Reshaping a helical minibinder against a bacterial Tudor domain protein

The starting design was a helical minibinder of 92 residues that laid its third helix across several strands and loops of its target, a bacterial hypervirulence-associated TUDOR domain-containing protein. All structures and binding effects described here were computed, not measured.

Target sequence: MATKFKVGDLVSWNSEAGRVSGTIIKIHKEDFDYKGYTHHATEDDPQYEIKSSKTDHIAAHKGSALTKLKKTNR

Starting binder sequence: SPFRALREELGPRPVFDPARPVESVRRYVRRAVRIGKRYLSERDLEMFVDALDQAKRRIDDVAGSPRRLRALLREAARRAREVIDERERAAQ

Modelled complex:
Amino acid sequence: MATKFKVGDLVSWNSEAGRVSGTIIKIHKEDFDYKGYTHHATEDDPQYEIKSSKTDHIAAHKGSALTKLKKTNR
Amino acid sequence: SPFRALREELGPRPVFDPARPVESVRRYVRRAVRIGKRYLSERDLEMFVDALDQAKRRIDDVAGSPRRLRALLREAARRAREVIDERERAAQ
Repeated sequence: MATKFKVGDLVSWNSEAGRVSGTIIKIHKEDFDYKGYTHHATEDDPQYEIKSSKTDHIAAHKGSALTKLKKTNR
Repeated sequence: SPFRALREELGPRPVFDPARPVESVRRYVRRAVRIGKRYLSERDLEMFVDALDQAKRRIDDVAGSPRRLRALLREAARRAREVIDERERAAQ
């Protein structure tokens, strides 16, 4: 069982330009179109839309790419 | 223009080595991001990198097929160029 995230969670992922963080704003549990690609999602392997903390850019990632951040982590 | 300089340094087409197709995709993404860091604002860079990372994340889906890896690389390059064009228009 993969760890589930919820809307509002602060998460991070590694991009080619470095670590990026953001807030989950939407959860997809079935296939969806995002920026011209069909993204595959299921209830057991959902995808998340995340709003970047710094830029407000929205990205889509599987849960396996995300790490939940602690709000008090320094 | 930083967008023209970015296009010139990035080049007209990606390099694909059929003997190392997975490495060809990874190398292109790594190089394109390095170049993008020099020319793009933080917001534009994040959009540019997201387009490239989507291709990188699909490598495992097609890793057994050099033809599909070449297509993935060409699509990544095309989408990266689309971001550059869109952001250039937005800046004018």

Along helix 3, binder E46 hydrogen-bonded to target S52 and T55, binder M47 lay against target H57, and binder D53 and K56 met target E16. Helix 2 flanked the target loop containing E16 and A17, while helix 4 reached target Y37. Each round mutated the best design so far, called the working design, and was judged against it.

Round 1 introduced E75F in helix 4, and predicted binding was essentially unchanged. The phenylalanine lay against target Y37, as the glutamate had. Binder D50 gained a hydrogen bond to target H57, but binder R79 lost its bonds to target K35, G36 and Y37, so gains and losses may have cancelled. The mutation was set aside.

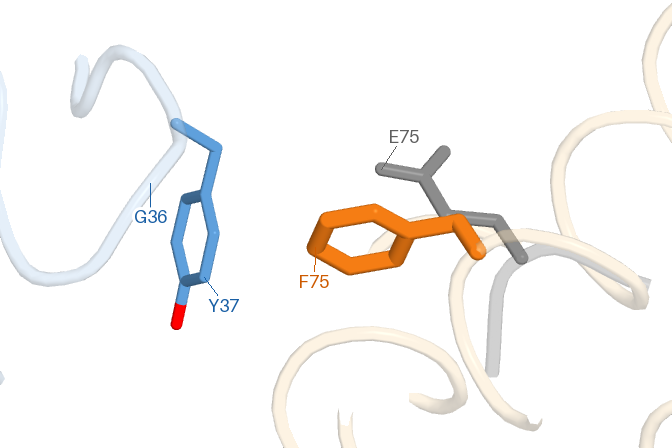
Binder mutation E75F near target G36 and Y37, with the old side chain in gray, the new one in orange and target residues in blue. Here and below, any dashes link polar atoms that lie close in one sampled model; the description keeps to bonds found in a majority of the models.

In round 2, D50E/R57H in helix 3 was predicted to weaken binding. Binder D50 had only grazed target H57 and A59, whereas binder R57 had hydrogen-bonded to target H61. The variant could not be placed on the target with confidence, leaving no reliable contacts from which to assign blame, and it was dropped.

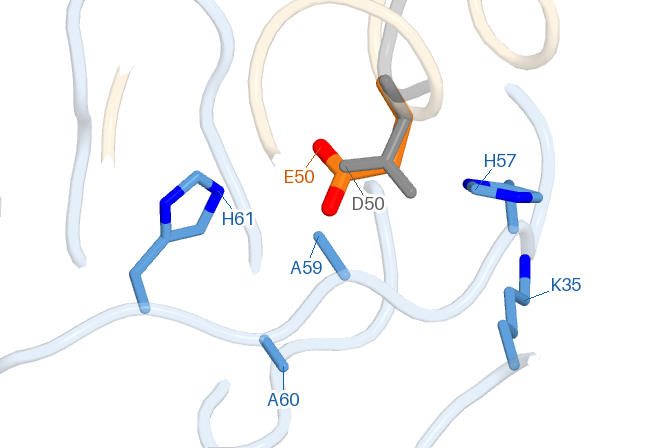
Binder mutation D50E with target K35, H57, A59, A60 and H61.

Round 3 combined A5I in helix 1 with R81A in helix 4 and made no appreciable difference to predicted binding. Neither position held a lasting contact with the target before or after, which probably explains the indifference. The working design stayed as it was.

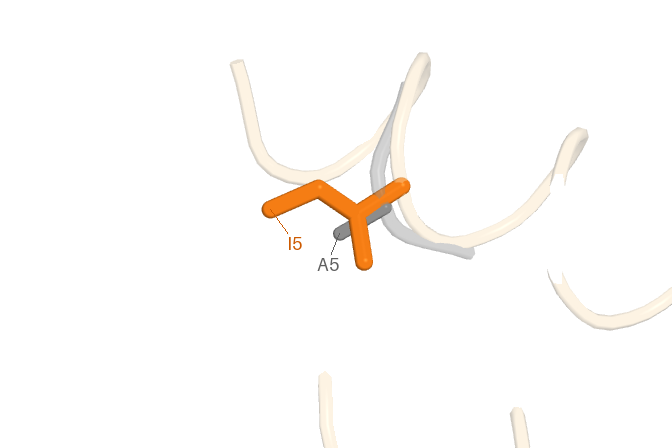
Binder mutation A5I, with no target residue near enough to be drawn.

V29Y/R30N/D53M, in round 4, was predicted to bind worse. All three original residues had approached target E16: V29 lay against it, R30 brushed it, and D53 hydrogen-bonded to its backbone. Methionine cannot make that side-chain bond, and tyrosine may have crowded the loop, but the variant had no dependable binding arrangement in which to check either idea. It was discarded.

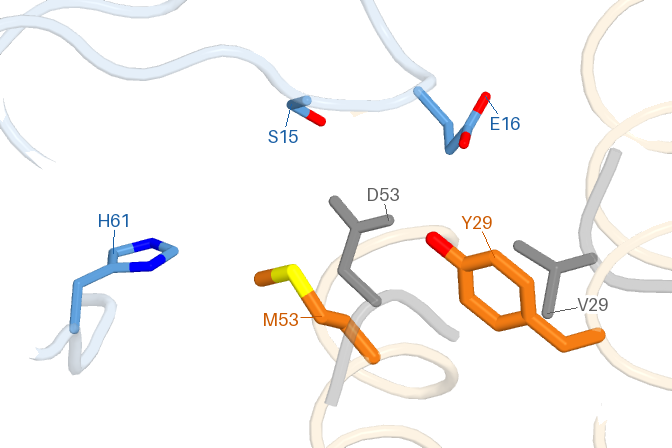
Binder mutations D53M and V29Y beside target S15, E16 and H61.

Round 5 made the single mutation V49A in helix 3, which was predicted to strengthen binding. Valine had touched both target E16 and A17, while alanine touched only A17. Binder L45 now reached A17 too, and binder D53 gained a hydrogen bond to target S15, although binder R79 lost its bond to target Y37. The smaller side chain apparently let the helix settle more snugly against the loop. This variant became the working design.

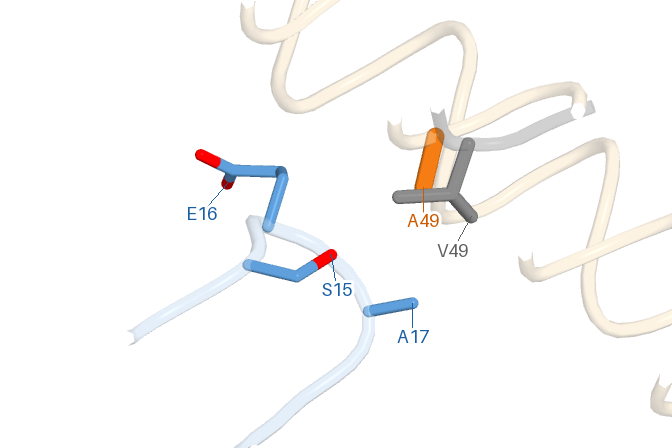
Binder mutation V49A facing target S15, E16 and A17.

With R43H/M47I/E75F in round 6, predicted binding was improved. In helix 3, H43 still rested on target T55 but lacked the arginine's bond to its backbone, and I47 took over the methionine's nonpolar contact with target H57. Position 75 went from grazing target Y37 to having no persistent contact. These changes do not explain the gain, and no one mutation can be credited. All three were carried forward.

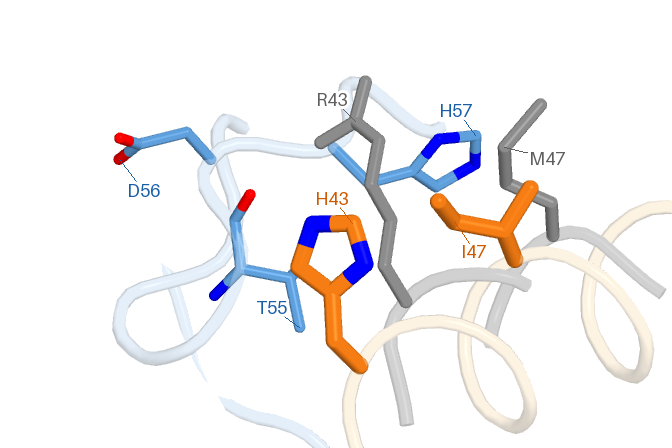
Binder mutations R43H and M47I near target T55, D56 and H57.

Round 7 tried R30A/I47P, a pair predicted to destabilize the complex. Position 30 in helix 2 still brushed target E16, and proline still touched target H57, so the contacts offer little explanation. Proline lacks the backbone NH that a helix uses for hydrogen bonding and may have strained helix 3, though it was not tested alone. Neither mutation was kept.

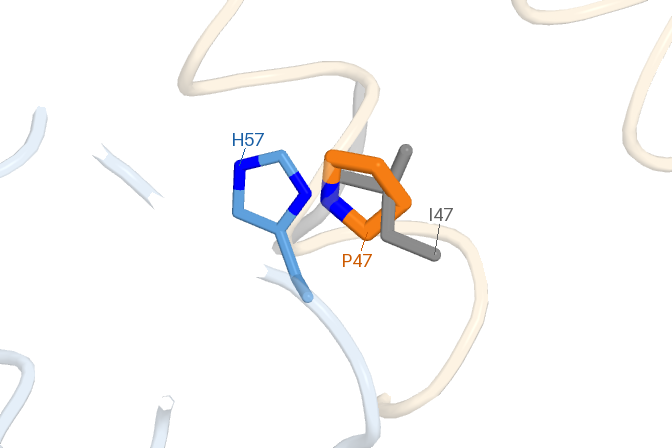
Binder mutation I47P against target H57.

A19S/R57A followed in round 8 and was expected to enhance affinity. Position 19, in a binder loop, stayed clear of the target. Shortening binder R57 removed its contact with target H61, and binder D53 stopped pressing against target E16. The arginine was evidently dispensable, but the contacts do not reveal the source of the gain. Both mutations entered the working design.

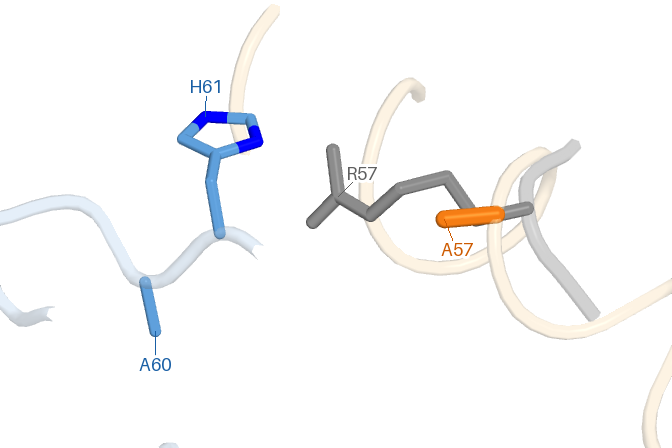
Binder mutation R57A near target A60 and H61.

In round 9, D53A/F75A was predicted to bind much worse. Binder D53 had hydrogen-bonded to target S15 and the backbone of E16, whereas alanine merely skimmed E16. Binder F75, which by now lay across target G36 and Y37, gave way to a methyl group that reached only Y37. Losing polar anchoring, aromatic surface or both plausibly outweighed any relief from separating the negative charges of binder D53 and target E16. The pair was rejected.

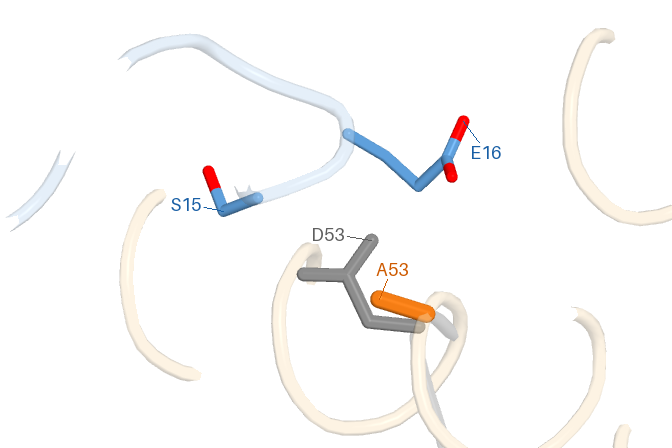
Binder mutation D53A beside target S15 and E16.

Round 10 placed F75E/A76V in helix 4, and predicted binding was sharply reduced. The glutamate touched and hydrogen-bonded to target Y37 but did not cover G36, while position 76 remained out of contact. An aromatic ring may have suited this patch better, yet the two residues had been about equivalent at position 75 in round 1. The surrounding mutations may therefore have mattered, or valine, a poorer helix former than alanine, may have been costly. The working design was retained.

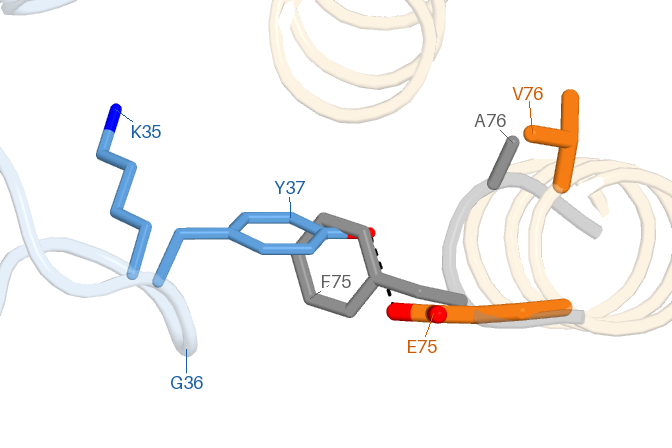
Binder mutations F75E and A76V near target K35, G36 and Y37.

E46Q/D50E/D53P, all in helix 3, made up round 11 and was predicted to weaken binding greatly. Q46 only grazed target K54 and T55. E50 gave up the aspartate's hydrogen bond to target H57 and took over the former partners of E46, target V20, S52 and T55. P53 made no lasting contact, and the salt bridge from binder K56 to target E16 disappeared. The binder had shifted, apparently sliding so that another glutamate filled the same site at the expense of its grip on the loop. The variant was abandoned.

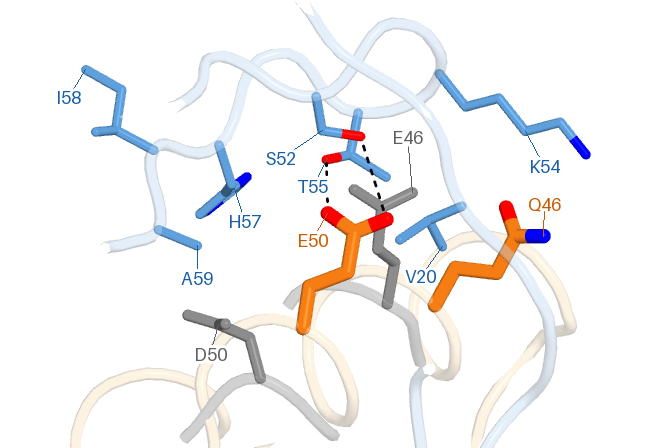
Binder mutations D50E and E46Q with target residues including V20, S52, T55 and H57.

Round 12 tested E46T/D53T, which was expected to reduce affinity substantially. T53 preserved the hydrogen bonds to target S15 and the E16 backbone. T46 still touched target T55 but lost the bonds to S52 and T55 and the contact with V20. The binder shifted again, and helix 2 lost contact with target A17. This suggests that position 46 needs the reach of glutamate, although the paired mutations prevent a firm assignment. Neither was adopted.

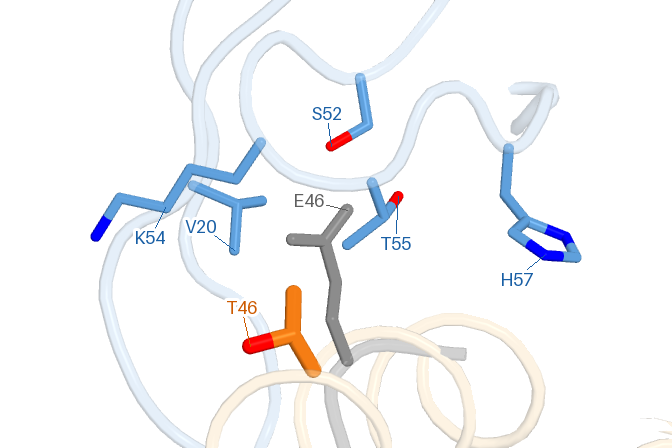
Binder mutation E46T with target V20, S52, K54, T55 and H57.

The reversion A49V in round 13 was predicted to destabilize the complex severely. Valine again touched target E16 as well as A17, while binder L45 lost A17 and binder D53 lost its bond to target S15. This mirrored round 5 and supported the inference that a branched side chain here props the helix away from its other partners. Alanine stayed.

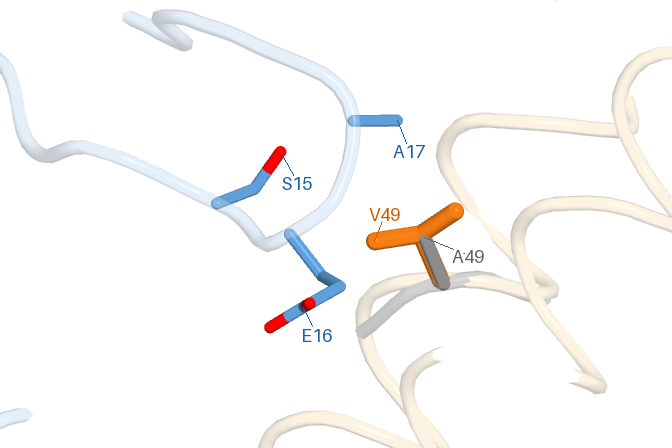
Binder mutation A49V facing target S15, E16 and A17.

Under R30E/A49G in round 14, predicted binding was reduced. Glycine scarcely reached target S15 and A17, and E30 lost the arginine's faint contact with target E16. Binder V33 and K37 came away from A17, and the salt bridge from binder E42 to target K54 broke. Glycine may have been too small and flexible, but a new negative charge near E16 could also have contributed. The pair was not retained.

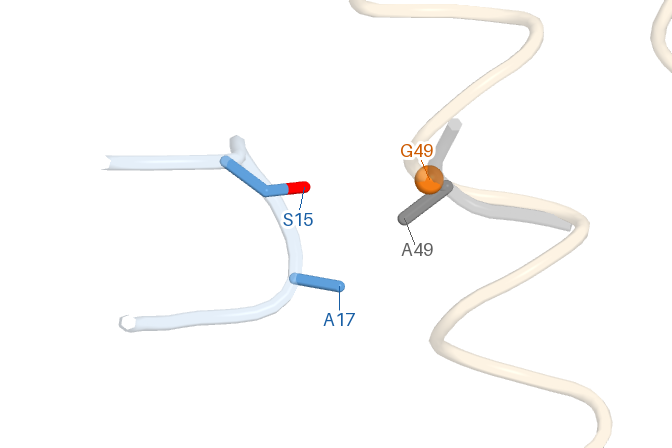
Binder mutation A49G near target S15 and A17.

Round 15 changed helix 2 with V33T, and the variant was predicted to bind worse. Threonine touched target E16 and A17 just as valine had, though binder K37 slipped off A17. Because the two side chains are similar in shape, the likely cost was putting a hydroxyl in a nonpolar contact without a hydrogen-bond partner on the target. Valine was kept.

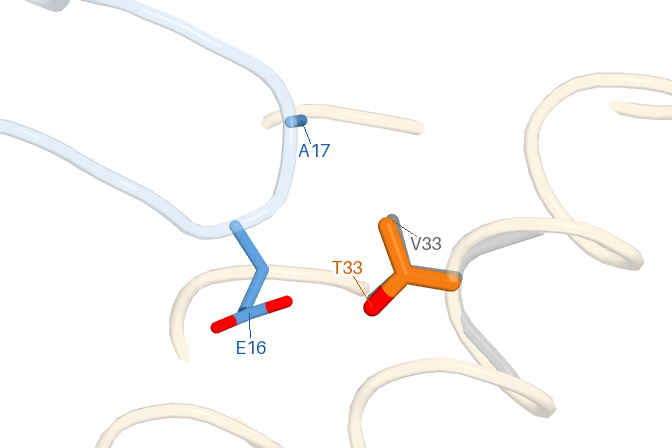
Binder mutation V33T against target E16 and A17.

K37R, one turn further along helix 2, left predicted binding about the same in round 16. Lysine had leaned on target A17, and arginine instead hydrogen-bonded to its backbone. The salt bridge between binder E42 and target K54 was lost, perhaps offsetting the new bond. The working design did not change.

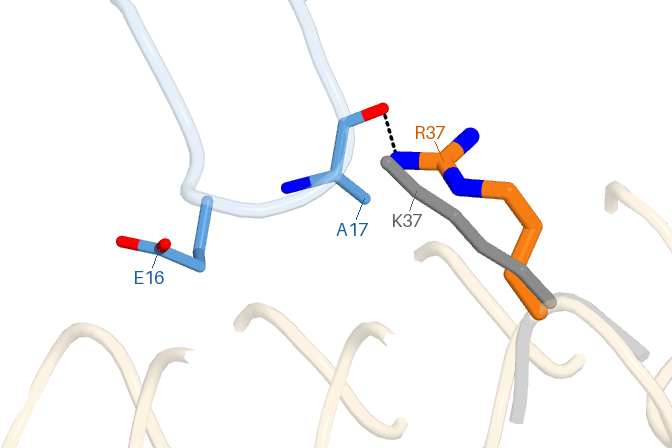
Binder mutation K37R beside target E16 and A17.

Round 17 brought K37A/R58H, which was predicted to stabilize the complex. Binder A37 no longer reached target A17. In helix 3, H58 kept the arginine's contacts with target Y37 and H39 but not its hydrogen bond to H39. Binder D50 gained a salt bridge to target K35 and a contact with A59, and binder D53 again lay against target E16. Removing two long, positive side chains may have allowed a closer fit, though their contributions cannot be separated. Both were carried forward.

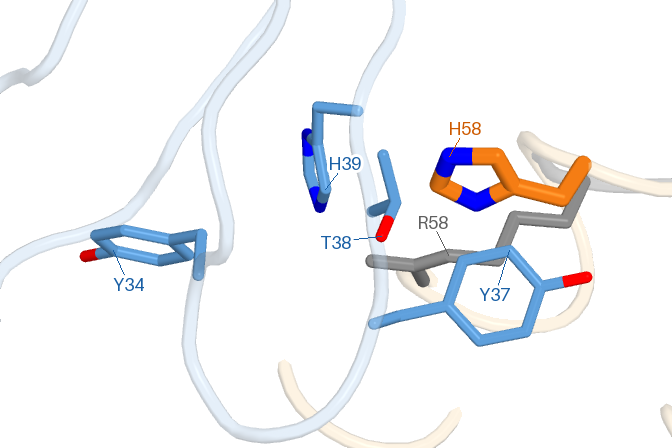
Binder mutation R58H with target Y34, Y37, T38 and H39.

The best design overall thus carried A19S/K37A/R43H/M47I/V49A/R57A/R58H/E75F. It was predicted to bind far better than the starting design, through a confidently modelled interface.

Final binder sequence: SPFRALREELGPRPVFDPSRPVESVRRYVRRAVRIGARYLSEHDLEIFADALDQAKAHIDDVAGSPRRLRALLRFAARRAREVIDERERAAQ

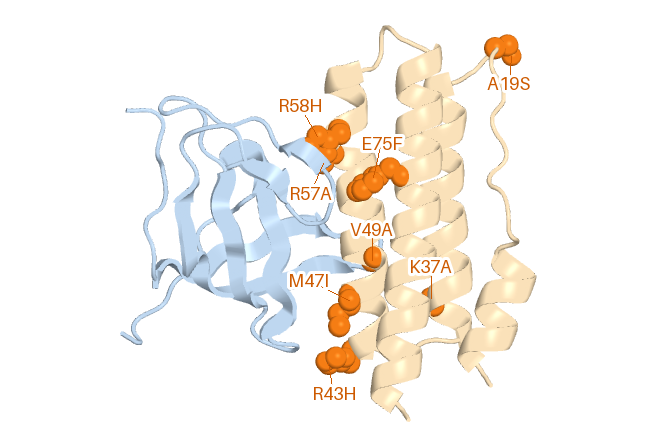
The whole final complex, with the target in pale blue, the binder in pale orange and side chains that differ from the start as orange spheres.

For this target, the predictions favor a continuous helix 3 held by precisely spaced polar side chains. Binder E46 reaches target S52 and T55, binder D50 meets target H57 and K35, and binder D53 hydrogen-bonds to target S15 and the E16 backbone. Salt bridges from binder E42 to target K54 and from binder K56 to target E16 flank them. These roles rest on modelled contacts and on combined mutations.

The clearest preferences lie against target E16 and A17, where single mutations favored alanine over valine at binder position 49 and valine over threonine at 33. Elsewhere the models favor a nonpolar side chain at binder position 47 against target H57 and, less certainly, rings at 58 and 75 against target Y37. Long basic side chains at binder positions 37, 43, 57 and 58 appear unnecessary. The predictions argue against added bulk at 49 and a polar group at 33 and, more tentatively, against proline or glycine within helix 3 and replacement of the acidic residues at 46, 50 and 53.